Engineer: The target is a DUF4268 domain-containing protein from Bacillus: MNTYVVTEETEGWRYLDEIIKQTIYAGSDKQSAFDCNVDTEKSRLILDVWFNGRVIKSFSRSFEKEWILFFDQLAITKHEIQDYSEKLCKAQETLRLIDGAQEI

The starting minibinder is: SPELEEAVRIISQFPKGMRALENLIEAAQAGDPEAVNDRTRELSRVIQYLVWKGDDPETYRRLTKAHSVIYEALEEASQ

Backbone model:
């Protein structure tokens, strides 16, 4: 059974980069969750799909735009993670060499 | 992979992006599938935040492409 949680994130006014968060829907009705919308450019929505205490999918929606899936849980094994780790570490090492040269 | 290197470069130009990438790499080095998923979600959320705060279509295009490259690398590893 999936639980849908929609959180509105709104730009605050009290300090730089303030974000005010408010849950505007929480329940099992998918249509009710995806019917949520924003009426200002200062706000956006995050919709999380919960299953067995974990977020398995996340969507975002900005003013006058459609929902965008930005996270979908993947079944990944320990073996597969080693290959992924090596690729990411190599890419990050290349970036660090470039940054080091720029600092000299 | 030149595409992955470029994606890492683009995201790392943003402090929040660089921090999220470092956390993802740490989770991957630990070999913890649940942590990798958690850090991938956080990276994706950070990128969506940066796209939302950015007013520049070019920044949106670059970040969205970089995100897809990172995600595809994980998806390929999981298959």
């Amino acid at each position: 059974m999936n639980t849908y949680v929609v959180t509105e994130e709104t730009e605050g006014w009290r300090y730089l980069d303030e974000i005010i968060k408010q849950t505007i829907y929480a329940g099992s009705d998918k249509q009710s969750a995806f019917d949520c919308n924003v009426d200002t450019e200062k706000s956006r929505l995050i919709l999380d799909v919960w299953f067995n205490g974990r977020v398995i999918k996340s969507f975002s929606r900005s003013f006058e735009k459609e929902w965008i899936l930005f996270f979908d849980q993947l079944a990944i094994t320990k073996h597969e993670i080693q290959d992924y780790s090596e690729k990411l570490c190599k890419a990050q090492e290349t970036l660090r060499l470039i940054d080091g040269a720029q600092e000299i | 992979s030149p595409e992955l290197e470029e994606a890492v470069r683009i995201i790392s130009q943003f402090p929040k992006g660089m921090r999220a990438l470092e956390n993802l790499i740490e989770a991957a080095q630990a070999g913890d599938p649940e942590a990798v998923n958690d850090r991938t979600r956080e990276l994706s959320r950070v990128i969506q935040y940066l796209v939302w705060k950015g007013d520049d279509p070019e920044t949106y295009r670059r970040l969205t492409k970089a995100h897809s490259v990172i995600y595809e690398a994980l998806e390929e590893a999981s298959q």

Analyst: All structures and binding effects here are computed predictions, not measurements.

Engineer: What would you expect L24R/W52Q to do to binding strength?

Analyst: Probably weaken it greatly. In the starting template, binder Leu24 rests on target Tyr84 and Leu88, and binder Trp52 covers target Glu11, Ile19, Ser43 and Arg44. The variant has no reliable placement, perhaps because both patches lose nonpolar cover.

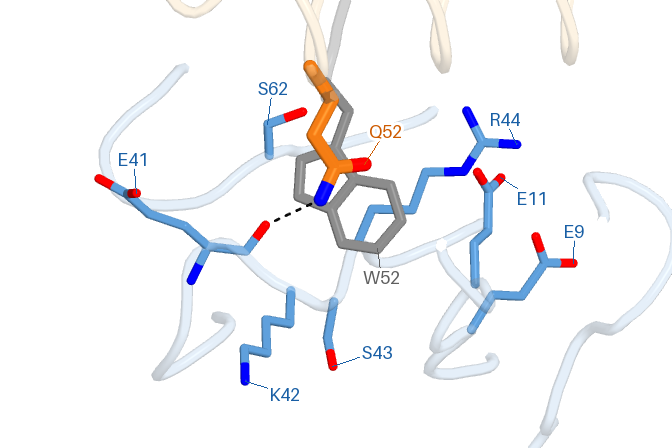
W52Q near target Glu11, Ser43 and Arg44, with the old side chain gray, the new orange and target residues blue. Throughout, dashed lines are the polar contacts of just the one model drawn; the text follows the consensus of the predictions, so the two can differ.

Engineer: Is the binder improved by N37L/Y71N?

Analyst: It appears not; predicted binding worsens. Binder Asn37 and Tyr71 hydrogen-bond to the target backbone at Leu74 and Asp72, respectively. Leucine's side chain cannot do that, and asparagine may fall short of tyrosine's reach, but the new contacts are uncertain.

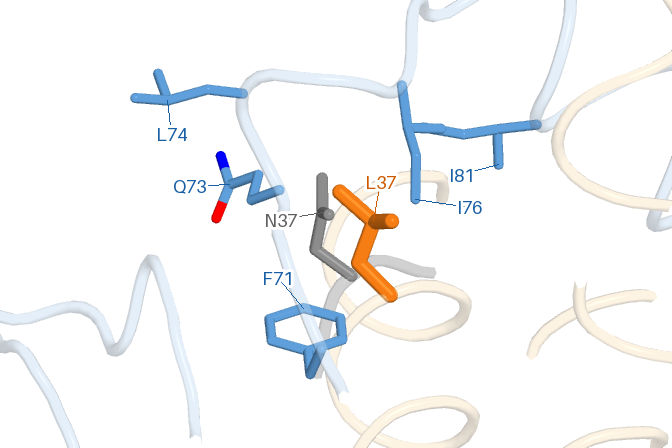
N37L near target Gln73, Leu74 and Ile76.

Engineer: Following G31F/D32F/W52L, how does the binder compare with the template?

Analyst: It is predicted to bind worse. Binder loop residues Gly31 and Asp32 only graze target Ile81. With no dependable model of the complex, either the bulkier loop or the loss of binder Trp52's broad ring could be responsible.

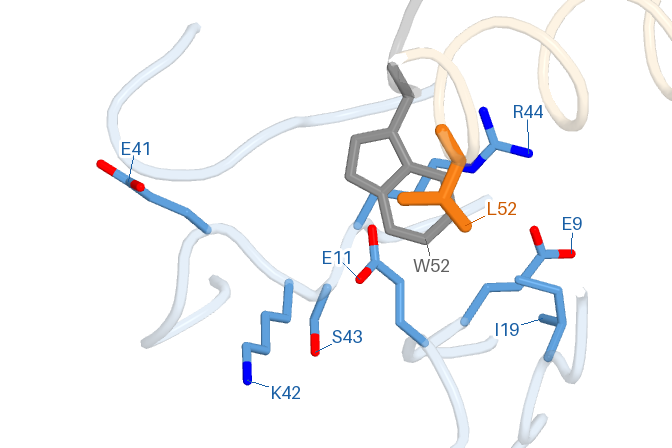
W52L near target Glu11, Ile19 and Arg44.

Engineer: Does V8M/E34D/E75R lose or gain affinity?

Analyst: It gains a great deal of predicted affinity and becomes the template. Binder Met8 keeps valine's contact with target Ala91 and reaches Gln92. Binder Asp34 retains the salt bridge to target Arg54 and adds a backbone hydrogen bond, while binder Arg75 still lies against target Leu74. Binder Ile70 also gains a backbone hydrogen bond to target Tyr84. The fit seems closer, though no single swap can be credited.

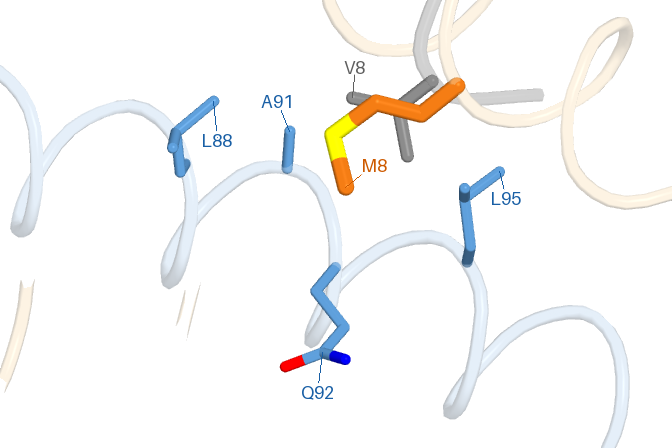
V8M near target Ala91 and Gln92.

Engineer: Would D34E/R41N disrupt binding?

Analyst: Yes, modelled binding weakens. Binder Glu34 keeps aspartate's contacts. Binder Asn41 still meets target Ser58 and Phe71, but loses arginine's salt bridge to Asp48 and contact with Val55. Binder Arg45 switches from target Glu9 to Asp48, suggesting that this acid favors a positive partner.

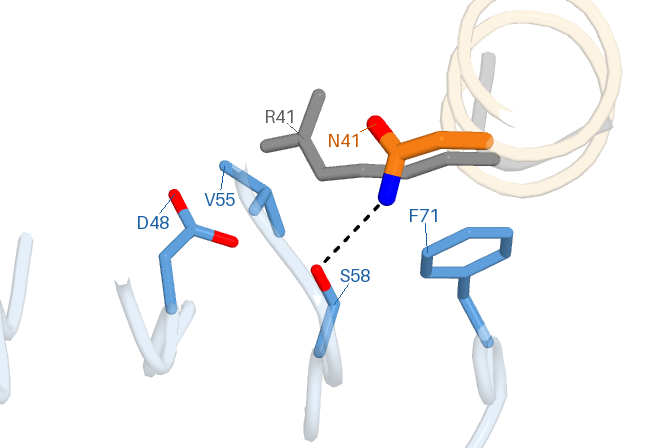
R41N near target Asp48, Ser58 and Phe71.

Engineer: What happens to binding in the N37S/L74K variant?

Analyst: It is expected to go down. Binder Ser37 hydrogen-bonds to target Gln73, giving up asparagine's bond to the target Leu74 backbone. Binder Lys74 now bonds to that backbone and keeps leucine's contacts with target Leu74, Ile76 and Tyr84, but a charge on this greasy patch may be costly.

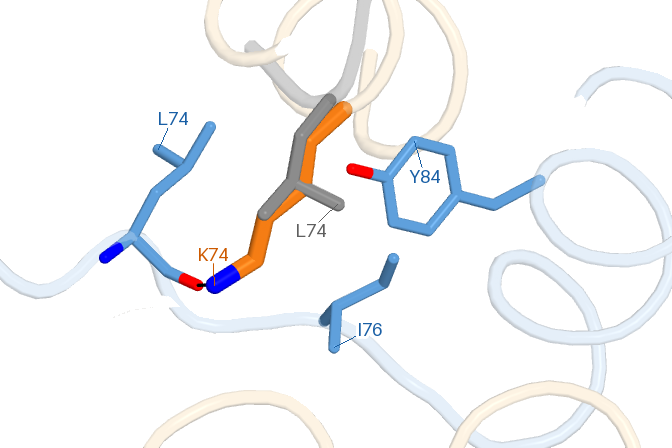
L74K near target Leu74, Ile76 and Tyr84.

Engineer: What would you expect from I70A/L74K?

Analyst: Much weaker predicted binding. Binder Ala70 loses the backbone hydrogen bond to target Tyr84. Binder Lys74 this time touches only target Tyr84, leaving Leu74 and Ile76. Both variants with this lysine suggest that the patch prefers leucine, though neither isolates it.

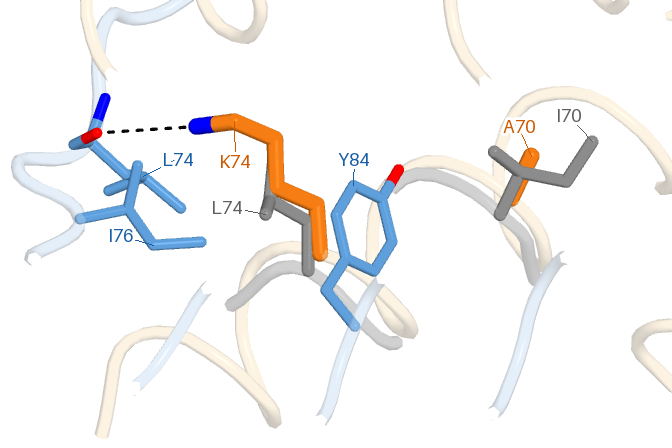
I70A/L74K near target Leu74, Ile76 and Tyr84.

Engineer: Is the binder improved by M8V/D34E/Y71W?

Analyst: It appears not; computed binding worsens sharply. Binder Val8 no longer reaches target Gln92, while binder Glu34 still holds target Arg54. Binder Trp71 stays against target Leu74 but lacks tyrosine's hydroxyl and loses the bond to the target Asp72 backbone. Either loss could matter.

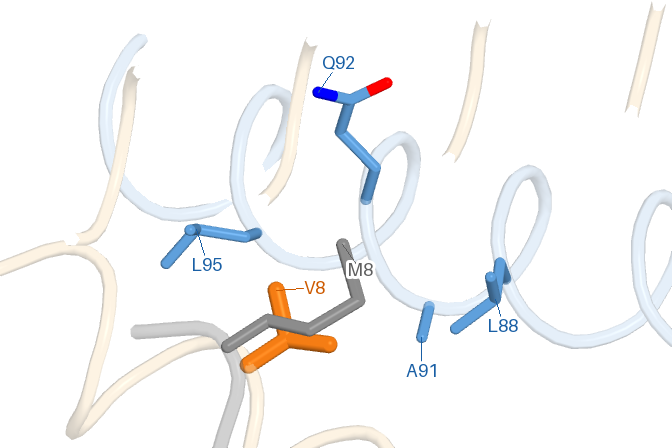
M8V near target Ala91 and Gln92.

Engineer: Following A28L/R45W, how does binding compare with the template's?

Analyst: It is predicted to be worse. Binder Leu28 extends beyond target Ser85 to Ile81, Tyr84 and Leu88. Binder Trp45 trades the salt bridge with target Glu9 for a hydrogen bond and leans on target Phe70. Binder Leu74 loses target Ile76, so the added bulk may disturb neighboring packing.

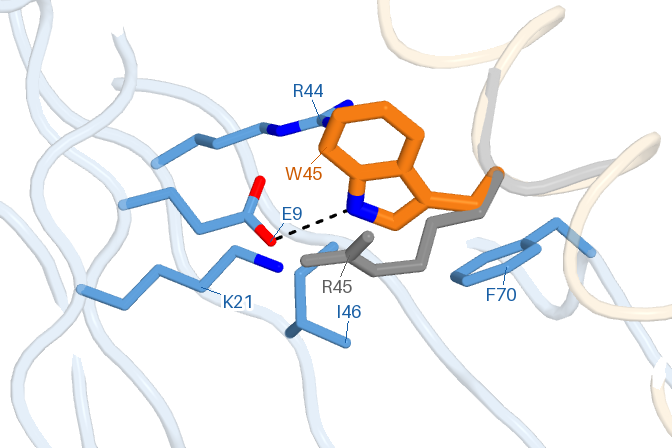
R45W near target Glu9, Lys21 and Phe70.

Engineer: Does R45Y/S78A lose or gain affinity?

Analyst: It gains predicted affinity and becomes the template. Like tryptophan, binder Tyr45 removes a positive charge near target Lys21, hydrogen-bonds to Glu9 and touches Phe70, but it also reaches target Ile46. Binder Ala78 settles on target Ile76, which serine only brushed. Either swap may suit its partly nonpolar surroundings better.

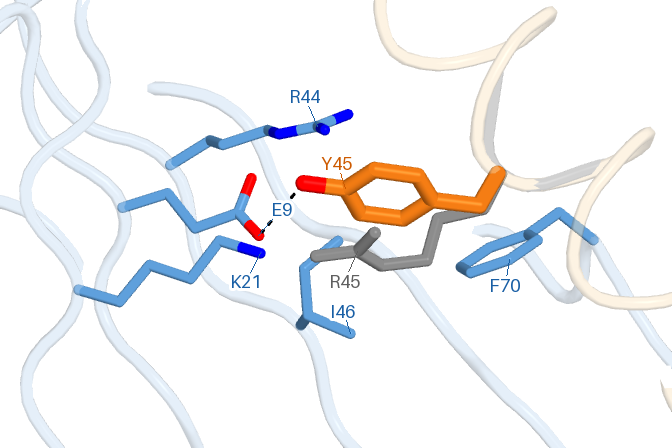
R45Y near target Glu9, Ile46 and Phe70.

Engineer: Would L24M/Q48F disrupt binding?

Analyst: Yes, severely, according to the prediction. Binder Leu24 only skims target Tyr84 and Leu88 in this template, whereas binder Gln48 hydrogen-bonds to target Ser60 and rests on Phe70. Phenylalanine cannot supply that bond and may crowd the site, though the variant cannot be placed with confidence.

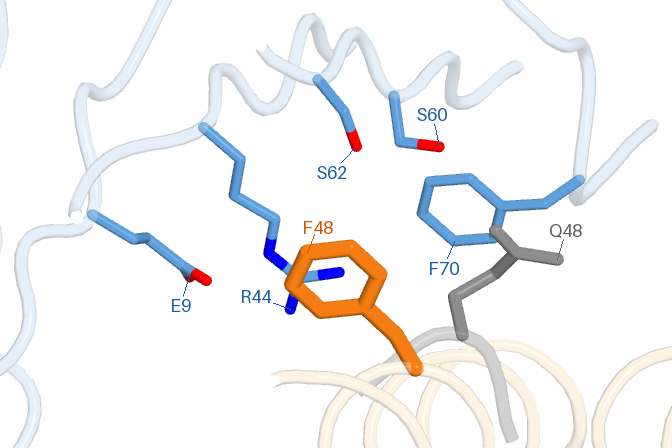
Q48F, overlaid on the template's pose, near target Ser60 and Phe70.

Engineer: What happens to binding with E5D/R41S?

Analyst: It is expected to fall steeply. Binder Asp5 loses glutamate's hydrogen bond to target Thr94. Binder Ser41 keeps target Phe71 but loses Asp48, Val55 and Ser58. Both side chains seem too short for their former partners. Binder Tyr45 also shifts from target Glu9 to Asp48.

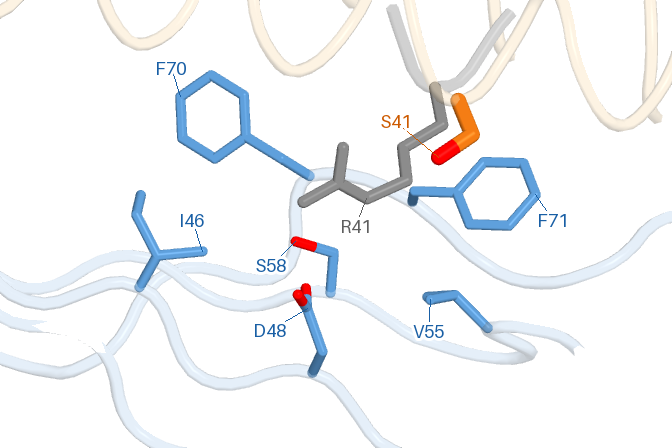
R41S near target Asp48, Ser58 and Phe71.

Engineer: What would you expect E5Q/A77M to do?

Analyst: I would expect weaker binding. Binder Gln5 touches target Thr94 and Leu95, but loses Ala91 and the Thr94 hydrogen bond. Binder Met77 adds target Asp83 and Lys87 to alanine's Tyr84 contact, while binder Ala73 loses that tyrosine. The new packing apparently does not compensate.

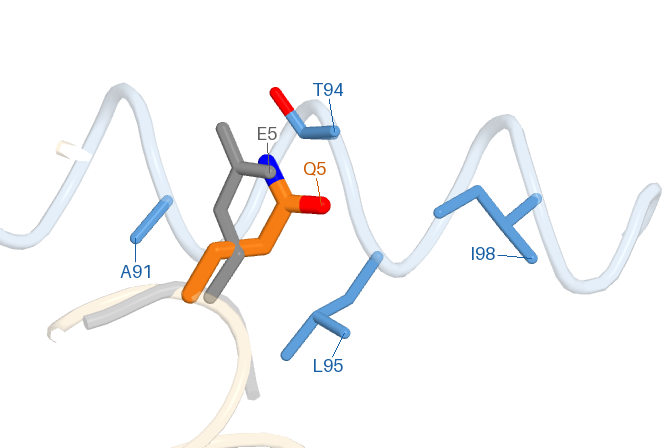
E5Q near target Ala91, Thr94 and Leu95.

Engineer: Is the binder improved by Q29K/A78W?

Analyst: It appears not; modelled binding worsens. Binder Lys29 touches target Cys89 as glutamine did. Binder Trp78 spreads from target Ile76 onto Leu74, Ala75 and Glu80, but binder Ile70 loses its bond to target Tyr84. The large ring may nudge the binder's fourth helix.

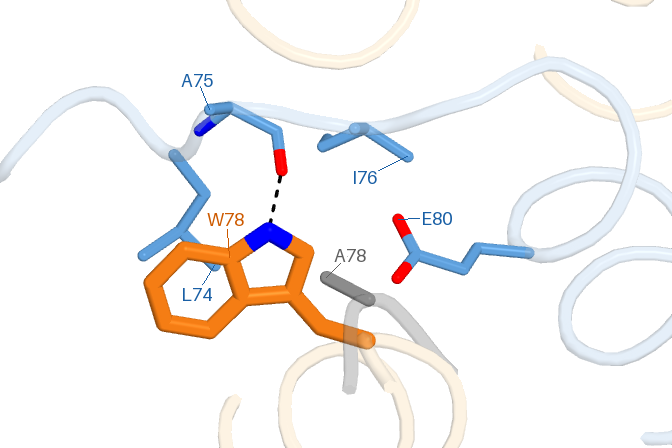
A78W near target Ala75, Ile76 and Glu80.

Engineer: Following E5L/N37V/A73W, how does the binder compare with the template?

Analyst: It is predicted to bind far worse. Binder Leu5 adds target Leu95, binder Val37 adds target Phe71 and Ile76, and binder Trp73 adds target Lys87. However, the hydrogen bonds to target Thr94 and Leu74 vanish, as does binder Asp34's salt bridge. Nonpolar contact seems a poor substitute for these polar links.

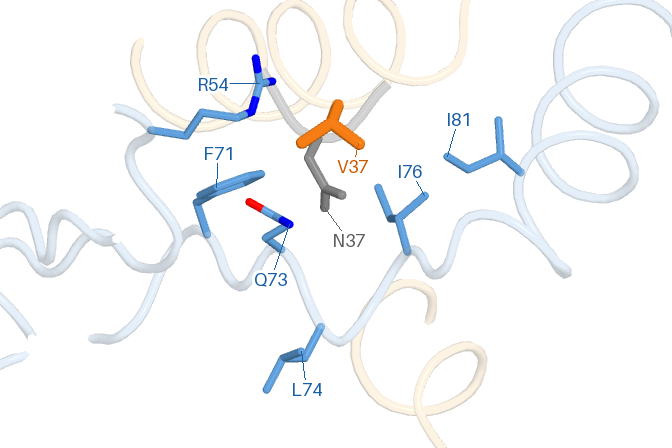
N37V near target Phe71, Gln73 and Ile76.

Engineer: Does P33M/Y49I lose or gain affinity?

Analyst: It loses predicted affinity. Binder Met33 keeps target Ile81 and adds Ile76, and binder Ile49 keeps target Ile19, so their own contacts do not explain it. The cost may be indirect: binder Tyr45 leaves target Phe70, and binder Lys53 leaves target Glu11.

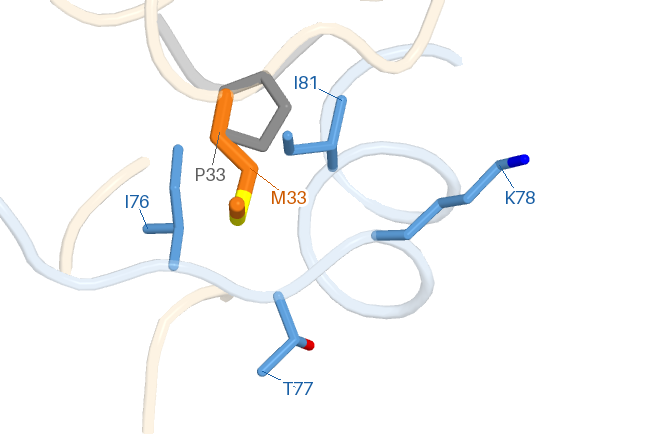
P33M near target Ile76 and Ile81.

Engineer: Would K53R/Y60K disrupt binding?

Analyst: No, it enhances predicted binding, and both swaps are kept. Binder Arg53 touches target Glu11 without lysine's salt bridge, and binder position 60 has no consistent target contact before or after. The contacts leave this gain unexplained.

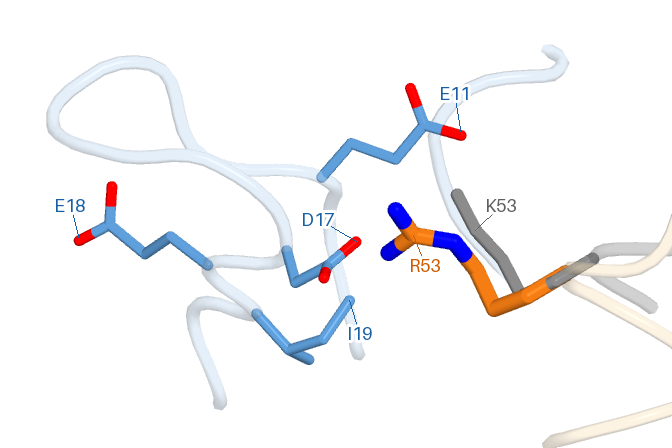
K53R near target Glu11 and Ile19.

Engineer: Which design is best overall?

Analyst: The one carrying V8M/E34D/R45Y/K53R/Y60K/E75R/S78A, predicted to bind far better than the start: SPELEEAMRIISQFPKGMRALENLIEAAQAGDPDAVNDRTRELSYVIQYLVWRGDDPETKRRLTKAHSVIYEALREAAQ

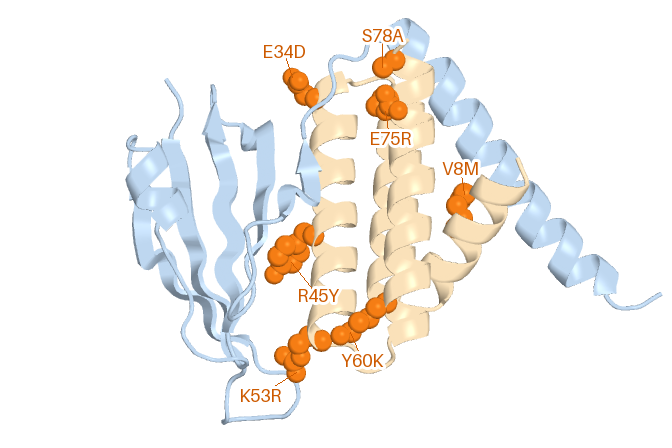
The final complex, with the target pale blue, the binder pale orange and side chains that differ from the start as orange spheres.

Engineer: What does this target want from a binder?

Analyst: The swaps come in groups, so individual preferences are inferences. On the binder's third helix, the predictions favor specific polar partners: Asp34 for target Arg54, Asn37 for the target Leu74 backbone, a long, positive Arg41 for target Asp48, and Gln48 for target Ser60. They also favor aromatics there, with binder Tyr45 spanning target Glu9, Ile46 and Phe70, and binder Trp52 covering target Ile19 and Arg44.

Along the target helix, they favor binder Glu5 beside target Thr94, a flexible, nonpolar Met8 on target Ala91 and Gln92, and binder Leu24 by target Leu88. The binder's fourth helix does best with Tyr71 bonding to the target Asp72 backbone, and with its Leu74 and small Ala78 against target Ile76.

They disfavor positive charge at binder positions 24 and 74, shorter side chains at 41 and 52, extra bulk at 28, 73, 77 and 78, and trading hydrogen bonds for more nonpolar contact.